Antibody Fv variants against a PTS EIIA type-4 domain-containing protein

The target was a PTS EIIA type-4 domain-containing protein from Loigolactobacillus.

Target sequence: MNVGIVVVAHTKEMAVGLAKTLQHIAPQLSVTAAGGDSKNNVGTSMARIETAFKANLATELMVFYDFGSARRNIELAAAFGEKNVYIYDAAFTEGACRAATMLQAGKPQQEINQALQKLMIKAQQ

Starting Fv, with heavy (HC) and light (LC) chains each numbered sequentially: VH: QVELVQSGAEVKKPGESLKISCKGSGYIFSYDAIGWVRQAPGKGLEWMGIITLYYSVTRYSPSFQGQVTISADKSISTAYLQWSSLKASDTAMYYCARKIQSFGEKLSIYWGQGTLVTVSS VL: DIALTQPASVSGSPGQSITISCTGTSSNIGGKYGVSWYQQHPGKAPKLMIYENSERASGVSNRFSGSKSGNTASLTISGLQAEDEADYYCSSRDGSLDPRVFGGGTKLTVL

The two are predicted to dock like this:
């Protein structure tokens, strides 16, 4: 499958926990996670996000994140990388689970984007 | 129909300031970033830095950190490259570039036409 | 001091295949980052040809292929045509001082 999911959270445990749930929902997807800062404190790490992007087997990455400050490091990682990165300003858990379900069912990304509209709780004003 | 249009060529003296622009058009899903690349006459390509337009987050090559300022105005989809005091060694062609992605399509990079900056004493 | 090494020039005849090498270190080409290749004709902006080591960019002929082994990346152009005469640059992310670097460039001449 050319599309994978990456989840980014301010704690390693939150990111890994959601990734495990997504992998159960979508056994055929590549799901990777980045969480915590470089010292495993609350925060995000551009380097960990880049590692999660590279470790994902897909070349098209749908990215979900917990808090808005994570988006800055995600954008930098995306801009430096060469995979196609799609950042979703959706509810972290519900958005990622909905995307995983629909990807497992073979739905195209455009249909998933439409389904996620009601979950876009982080969308910029 | 995604384009990057750069400001016109500049002829300057050492010590003068300069700000050149790169205006993007078209739709870019989820995030937008513009990178700057320098090419001195007859020389190779040098990566200078990048800016994400939405939050104006920058990253510079160490060789250019403190030498130039990269900025953006997201309301008009424009990135800028600025010198406070030009040197003769700043004589070069300056390109901006933007990554373009569409669902299921291969990666594309669109480049501006280039801005020639000539600094002579 | 972080530079990717390319031959200054290579040449080939129409219809032949040529390979351009790009050698770096374990912190860039030999590491986890994808290698990209750019073509530049005189007076024009560069054009992305290959990304992520071997993926062809949108609209790029399958005569162009890329590969990587250890610290060396290669661009191979098969079925050489006059229009392939250009400068070619490799590029990679570097995990140390310079976040993205270019090679010095290779001039391809089609004889």
């Amino acid at each position: 499958m050319n599309v994978g999911i990456v989840v980014v959270a301010h704690t390693k445990e939150m990111a890994v926990g959601l990734a495990k749930t997504l992998q159960h929902i979508a056994p055929q997807l590549s799901v990777t996670a980045a969480g915590g800062d470089s010292k495993n404190n609350v925060g995000t790490s551009m380097a960990r996000i880049e590692t999660a992007f590279k470790a994902n087997l897909a070349t098209e990455l749908m990215v979900f994140y917990d808090f808005g400050s994570a988006r800055r490091n995600i954008e930098l990682a995306a801009a430096f990388g060469e995979k196609n990165v799609y950042i979703y300003d959706a509810a972290f858990t519900e958005g990622a689970c909905r995307a995983a379900t629909m990807l497992q069912a073979g739905k195209p990304q455009q249909e998933i984007n439409q389904a996620l509209q009601k979950l876009m709780i982080k969308a910029q004003q | 129909q995604v384009e990057l249009v750069q400001s016109g060529a500049e002829v300057k003296k050492p010590g003068e300031s300069l700000k050149i622009s790169c205006k993007g058009s078209g739709y870019i899903f989820s995030y937008d970033a513009i990178g700057w690349v320098r090419q001195a006459p007859g020389k190779g390509l040098e990566w200078m830095g990048i800016i994400t337009l939405y939050y104006s987050v920058t990253r510079y090559s160490p060789s250019f950190q403190g030498q130039v300022t990269i900025s953006a105005d997201k309301s008009i989809s424009t990135a800028y490259l600025q010198w406070s005091s030009l040197k003769a060694s700043d004589t070069a062609m300056y390109y901006c570039a933007r990554k373009i992605q569409s669902f299921g399509e291969k990666l594309s990079i669109y480049w501006g036409q280039g801005t020639l900056v000539t600094v002579s004493s | 001091d972080i530079a990717l090494t390319q031959p200054a020039s290579v040449s080939g005849s129409p219809g032949q295949s040529i390979t351009i090498s790009c050698t770096g270190t374990s912190s860039n080409i030999g590491g986890k980052y994808g290698v990209s290749w750019y073509q530049q004709h005189p007076g024009k902006a560069p054009k992305l040809m290959i990304y992520e080591n071997s993926e062809r960019a949108s609209g790029v002929s399958n005569r162009f292929s890329g590969s990587k082994s250890g610290n060396t990346a290669s661009l191979t152009i098969s079925g050489l045509q006059a229009e392939d005469e250009a400068d070619y640059y490799c590029s990679s992310r570097d995990g140390s001082l310079d976040p993205r670097v270019f090679g010095g460039g290779t001039k391809l001449t089609v004889l």

All structures and binding effects described here were computed, not measured.

The first mutant combined HC I50Y, LC G34Y and LC Y51T, and its predicted affinity was much lower. HC I50 had rested against target A79 and F80 and LC Y51 against target E82, while LC G34 grazed target K54 and E82. The new tyrosines may have crowded the interface, but no reliable pose emerged to show it.

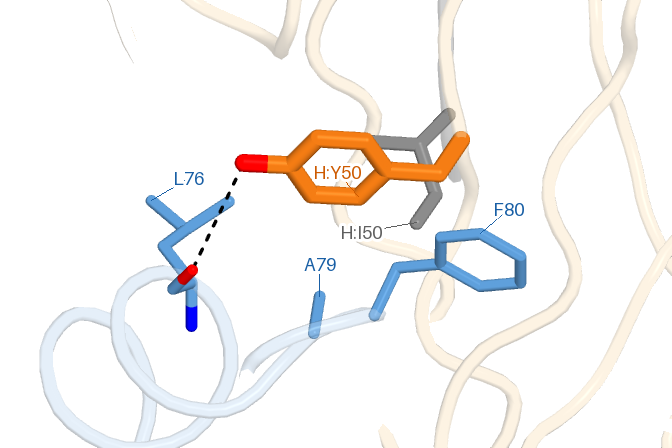
HC I50Y near target L76, A79 and F80, with the old side chain gray, the new one orange and target residues blue. These views use one predicted model apiece and draw its polar contacts as dashes; a bond that most other predictions lack is treated as absent in the text.

HC K99E made a far poorer predicted binder. The lysine had hydrogen-bonded to the backbone of target A78, G81 and K83, at the end of a helix. The mutant could not be placed with confidence, plausibly because exposed carbonyls suit a positive donor and repel a carboxylate.

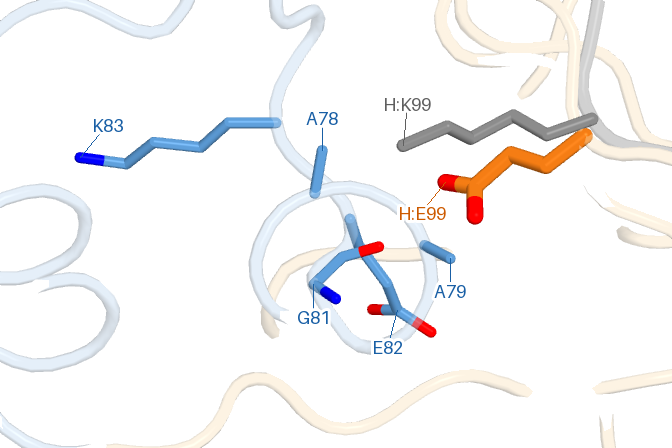
HC K99E, laid onto the parent pose, with target A78, G81 and K83.

With HC S30L, predicted binding was reduced. Serine had lain against target Y86 and I87 and formed hydrogen bonds with target R71 and the I87 backbone. Leucine kept no stable contact, suggesting that a bulky, nonpolar group fitted poorly here.

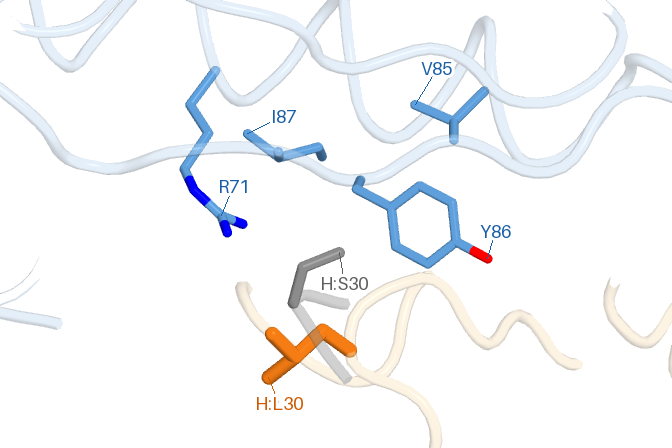
HC S30L with target R71, Y86 and I87.

HC S30T, HC F103Y and LC K32D together weakened the modelled interaction. The threonine only brushed target R71 and I87, and the aspartate touched target K54 but lacked the lysine's hydrogen bonds to T51 and K54. The tyrosine stayed on target Y86 and bonded to the I87 backbone, apparently without offsetting those losses.

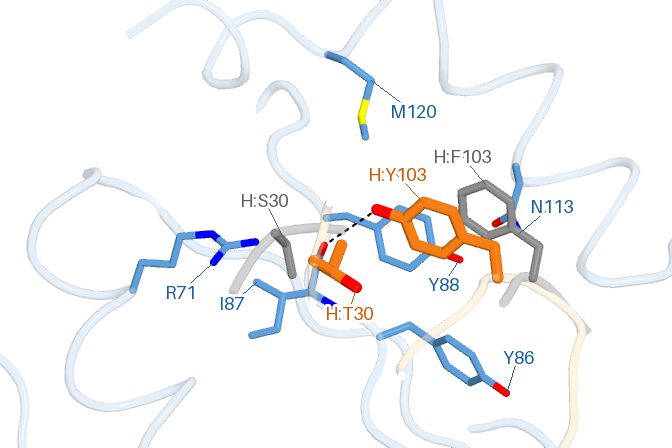
HC F103Y and HC S30T, with the parent laid onto the new pose, near target R71, Y86 and I87.

The combination of HC I50V, HC K99W and LC K32F was predicted to be strongly deleterious. No dependable complex was obtained. Both lysines had donated hydrogen bonds to the target, and losing HC K99 was a likely contributor, though the effects could not be separated.

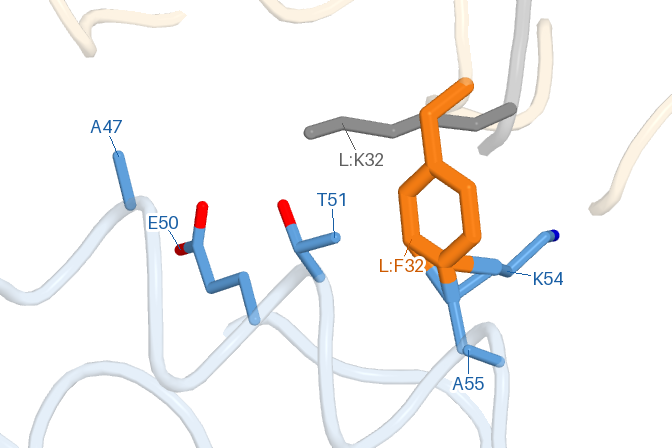
LC K32F with target E50, T51 and K54.

Predicted affinity for the next mutant, HC I50F and HC T52H with LC E52Y, was lower. The phenylalanine kept target F80 but lost A79, and the histidine met target L76 instead of E75. The tyrosine lay against target T59 and K83, giving up the glutamate's salt bridge to target K54. Any of these changes could have been responsible.

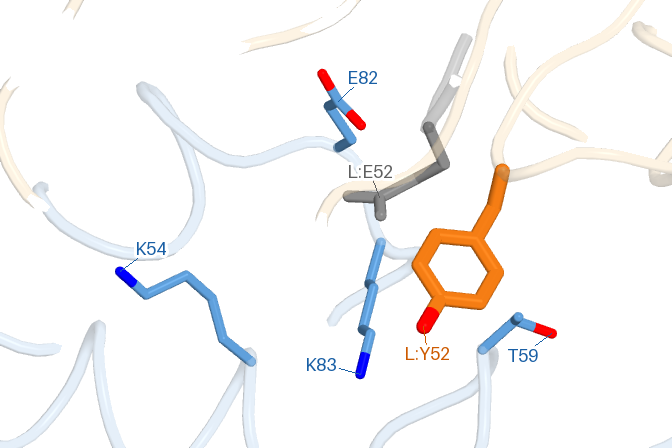
LC E52Y with target K54, T59, E82 and K83.

HC Y31N improved predicted binding, and this mutant became the parent sequence. Tyrosine had contacted target E75, A78 and I87; asparagine retained I87 and traded a hydrogen bond to the A78 backbone for one to the V85 backbone. Nearby, HC Y54 gained contact with target R71, and the HC Y55 backbone bonded to target E75. The smaller residue may have let both loops settle more comfortably.

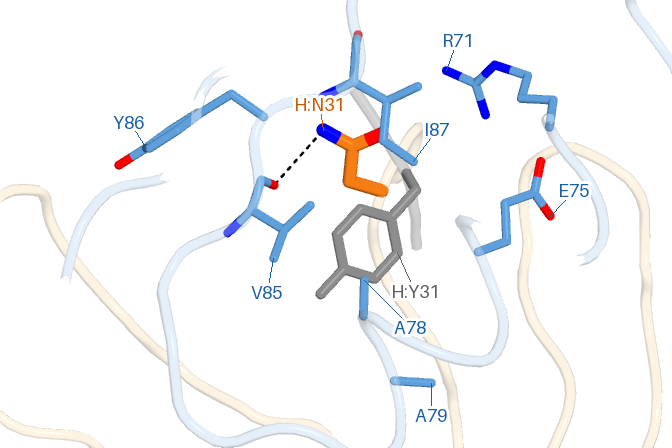
HC Y31N with target E75, A78, V85 and I87.

When HC Y54R, HC K99Y and HC S102L were introduced, the modelled interaction got much weaker. HC Y54 had leaned on target R71 and E75 and bonded to D89, while the HC S102 backbone bonded to target N84. The new pose was too uncertain to interpret, but the helix-capping lysine was again missing.

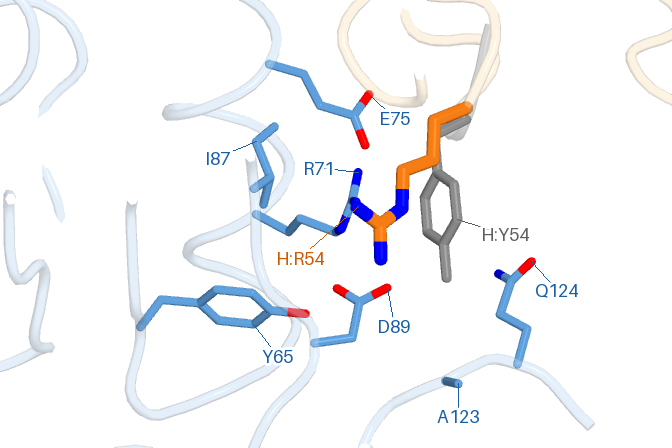
HC Y54R, laid onto the parent pose, with target R71, E75 and D89.

HC Q101Y was predicted to be neutral and was not retained. Tyrosine preserved the contact with target N84, added E82 and K83, and hydrogen-bonded to the K83 backbone. The broader footprint brought no evident advantage.

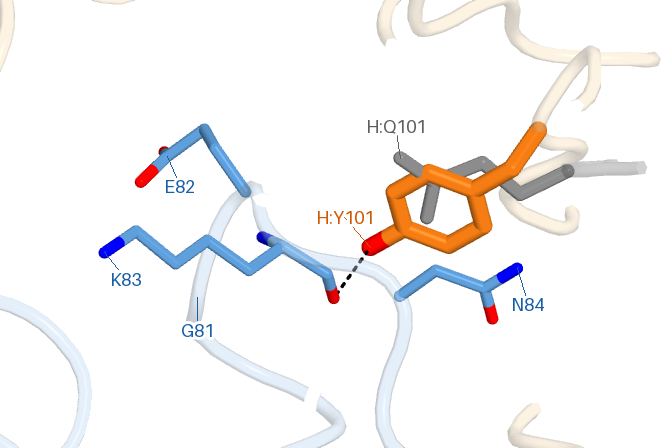
HC Q101Y with target E82, K83 and N84.

A mutant carrying HC F29S, HC S102R and LC P99A was a better predicted binder and took over as the parent sequence. HC position 29 had no lasting contact before or after, and the alanine merely grazed target F80. HC R102 kept a backbone hydrogen bond to target N84 and added one to Y86, while HC N31 bonded to target R71. Closer pairing with the target strand may have helped, but no substitution was tested alone.

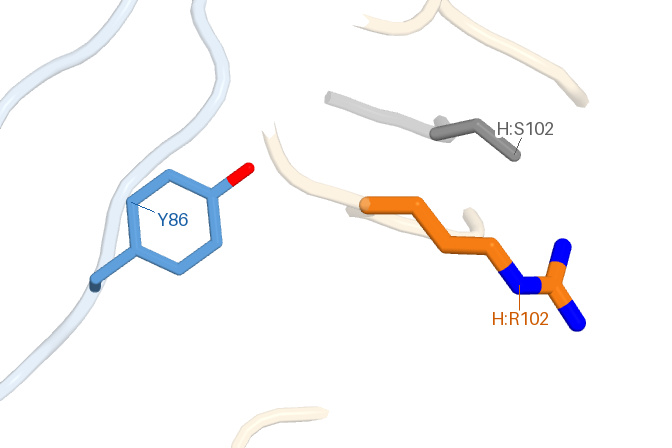
HC S102R beside target Y86.

HC Y54S lowered predicted affinity. Serine hydrogen-bonded to target R71 and E75, but the ring's packing against them disappeared, as did its bond to target D89. HC Y55 also stopped packing against target E75. The new polar contacts seemed a poor exchange for the aromatic surface.

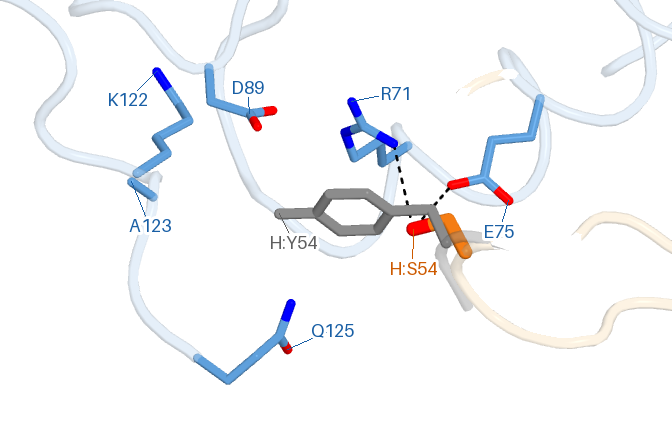
HC Y54S with target R71, E75 and D89.

HC A33S, HC F103P and LC K32G were jointly predicted to be beneficial, and all entered the parent sequence. Serine, like alanine, scarcely reached target A79. Proline held on to target Y86 and Q109 but could not donate a backbone hydrogen bond. Glycine gave up the lysine's bonds to target A47 and T51, while its neighbours LC G31 and LC Y33 engaged target K54. A stiffer HC loop or a more adaptable LC loop could have accounted for the gain.

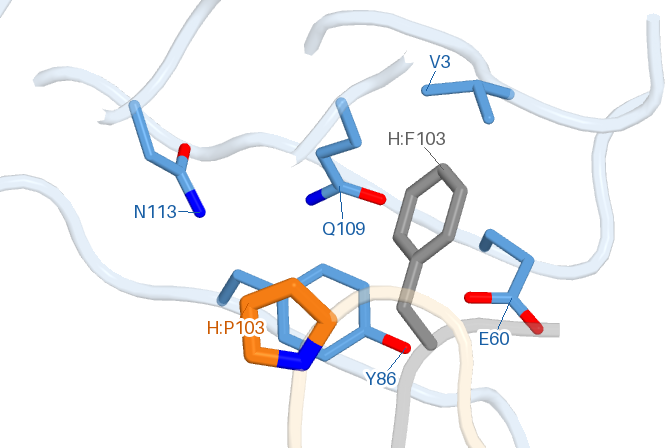
HC F103P with target V3, Y86 and Q109.

With HC Y54K, HC K99N and HC E105L, predicted binding was sharply reduced. HC K54 formed a salt bridge to target E75 but sat near the like charge of target R71. HC N99 reached only the backbone of target G81, where lysine had also bonded to A78 and A79. The leucine preserved the backbone bond to target N84, so the other two substitutions looked the likelier causes.

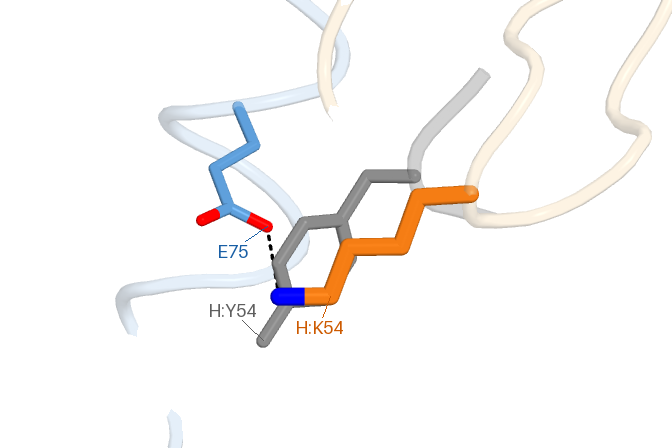
HC Y54K beside target E75, with the parent laid onto the new pose.

HC Y55A left predicted binding essentially unchanged and was not carried forward. The ring's contacts with target R71, R72 and E75 vanished, while the backbone hydrogen bond to E75 survived. Unlike its neighbour, this tyrosine appeared dispensable.

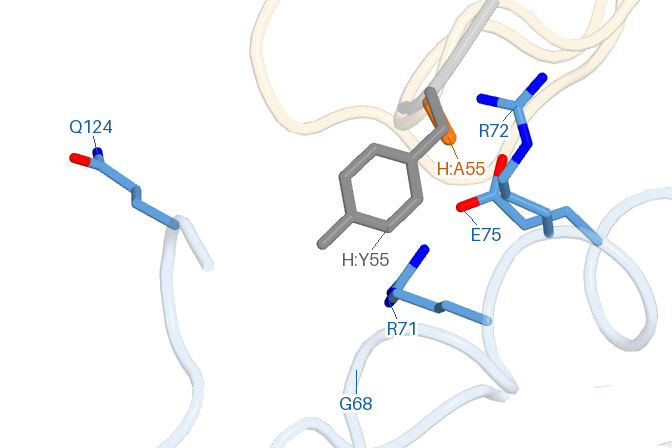
HC Y55A with target R71, R72 and E75.

LC R93L gave a much poorer predicted binder. Leucine still touched target F80 and added G81, but the salt bridge to target E50 was gone. Hydrogen bonds from HC K99 to target A79 and from LC E52 to target E82 also lapsed. The arginine's charge probably helped hold this region in register.

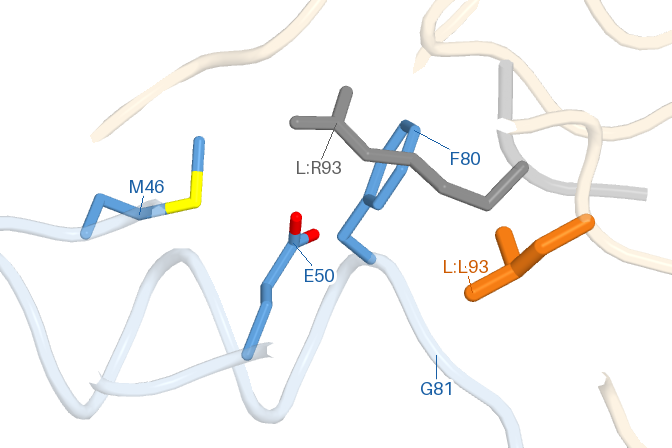
LC R93L with target E50, F80 and G81.

For HC Y54N, HC K99Q and LC Y33R, the modelled interaction was far weaker. Asparagine hardly met target R71 and E75, and glutamine kept only the bond to the target G81 backbone. The arginine paired with target E50 in place of the tyrosine's contact with target K54, and the pose shifted. That salt bridge apparently could not make up for the HC losses.

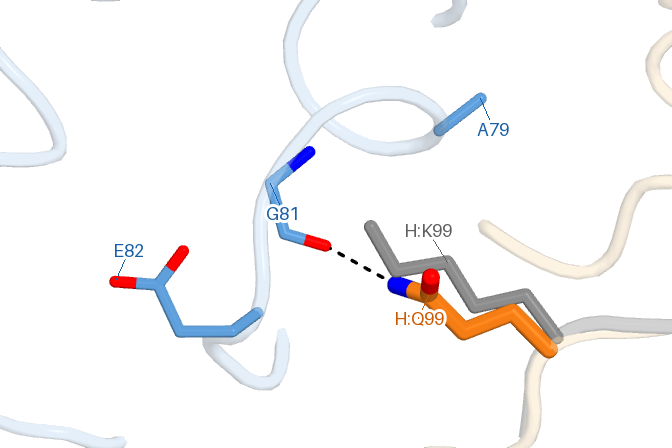
HC K99Q near target A79, G81 and E82, with the parent laid onto the new pose.

The best design, a far better predicted binder than the start, carried HC F29S, Y31N, A33S, S102R and F103P, together with LC K32G and P99A. Its interface was modelled with confidence.

Final sequence: VH: QVELVQSGAEVKKPGESLKISCKGSGYISSNDSIGWVRQAPGKGLEWMGIITLYYSVTRYSPSFQGQVTISADKSISTAYLQWSSLKASDTAMYYCARKIQRPGEKLSIYWGQGTLVTVSS VL: DIALTQPASVSGSPGQSITISCTGTSSNIGGGYGVSWYQQHPGKAPKLMIYENSERASGVSNRFSGSKSGNTASLTISGLQAEDEADYYCSSRDGSLDARVFGGGTKLTVL

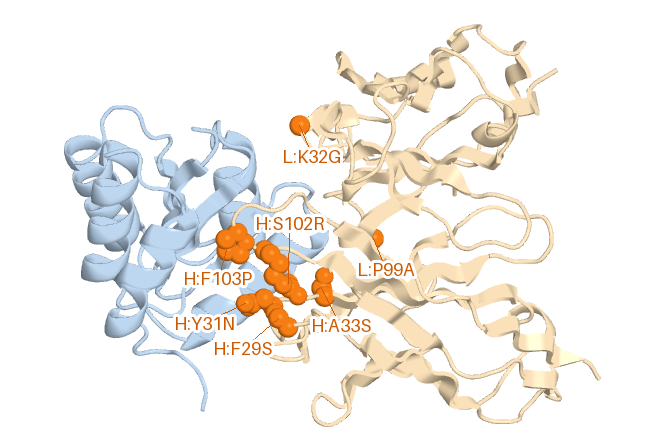
The whole final complex, with the target pale blue, the binder pale orange and side chains that differ from the start as orange spheres.

Overall, the predictions favored lysine at HC 99, bonding to the target backbone at A78, A79 and G81, and arginine at LC 93, pairing with target E50. Around these, HC W47 and HC I50 supplied hydrophobic cover for target F80, and LC R100 paired with target E82. They preferred asparagine to tyrosine at HC 31, serine to leucine at HC 30, and tyrosine at HC 54 against target R71 and E75. HC R102 and HC E105 met the target strand through backbone hydrogen bonds, although HC R102, like HC P103 and LC G32, was favored only in combination. The predictions argued most strongly against replacing HC K99 or removing the charge of LC R93, and showed no clear reward for aromatic bulk at HC 55 or HC 101.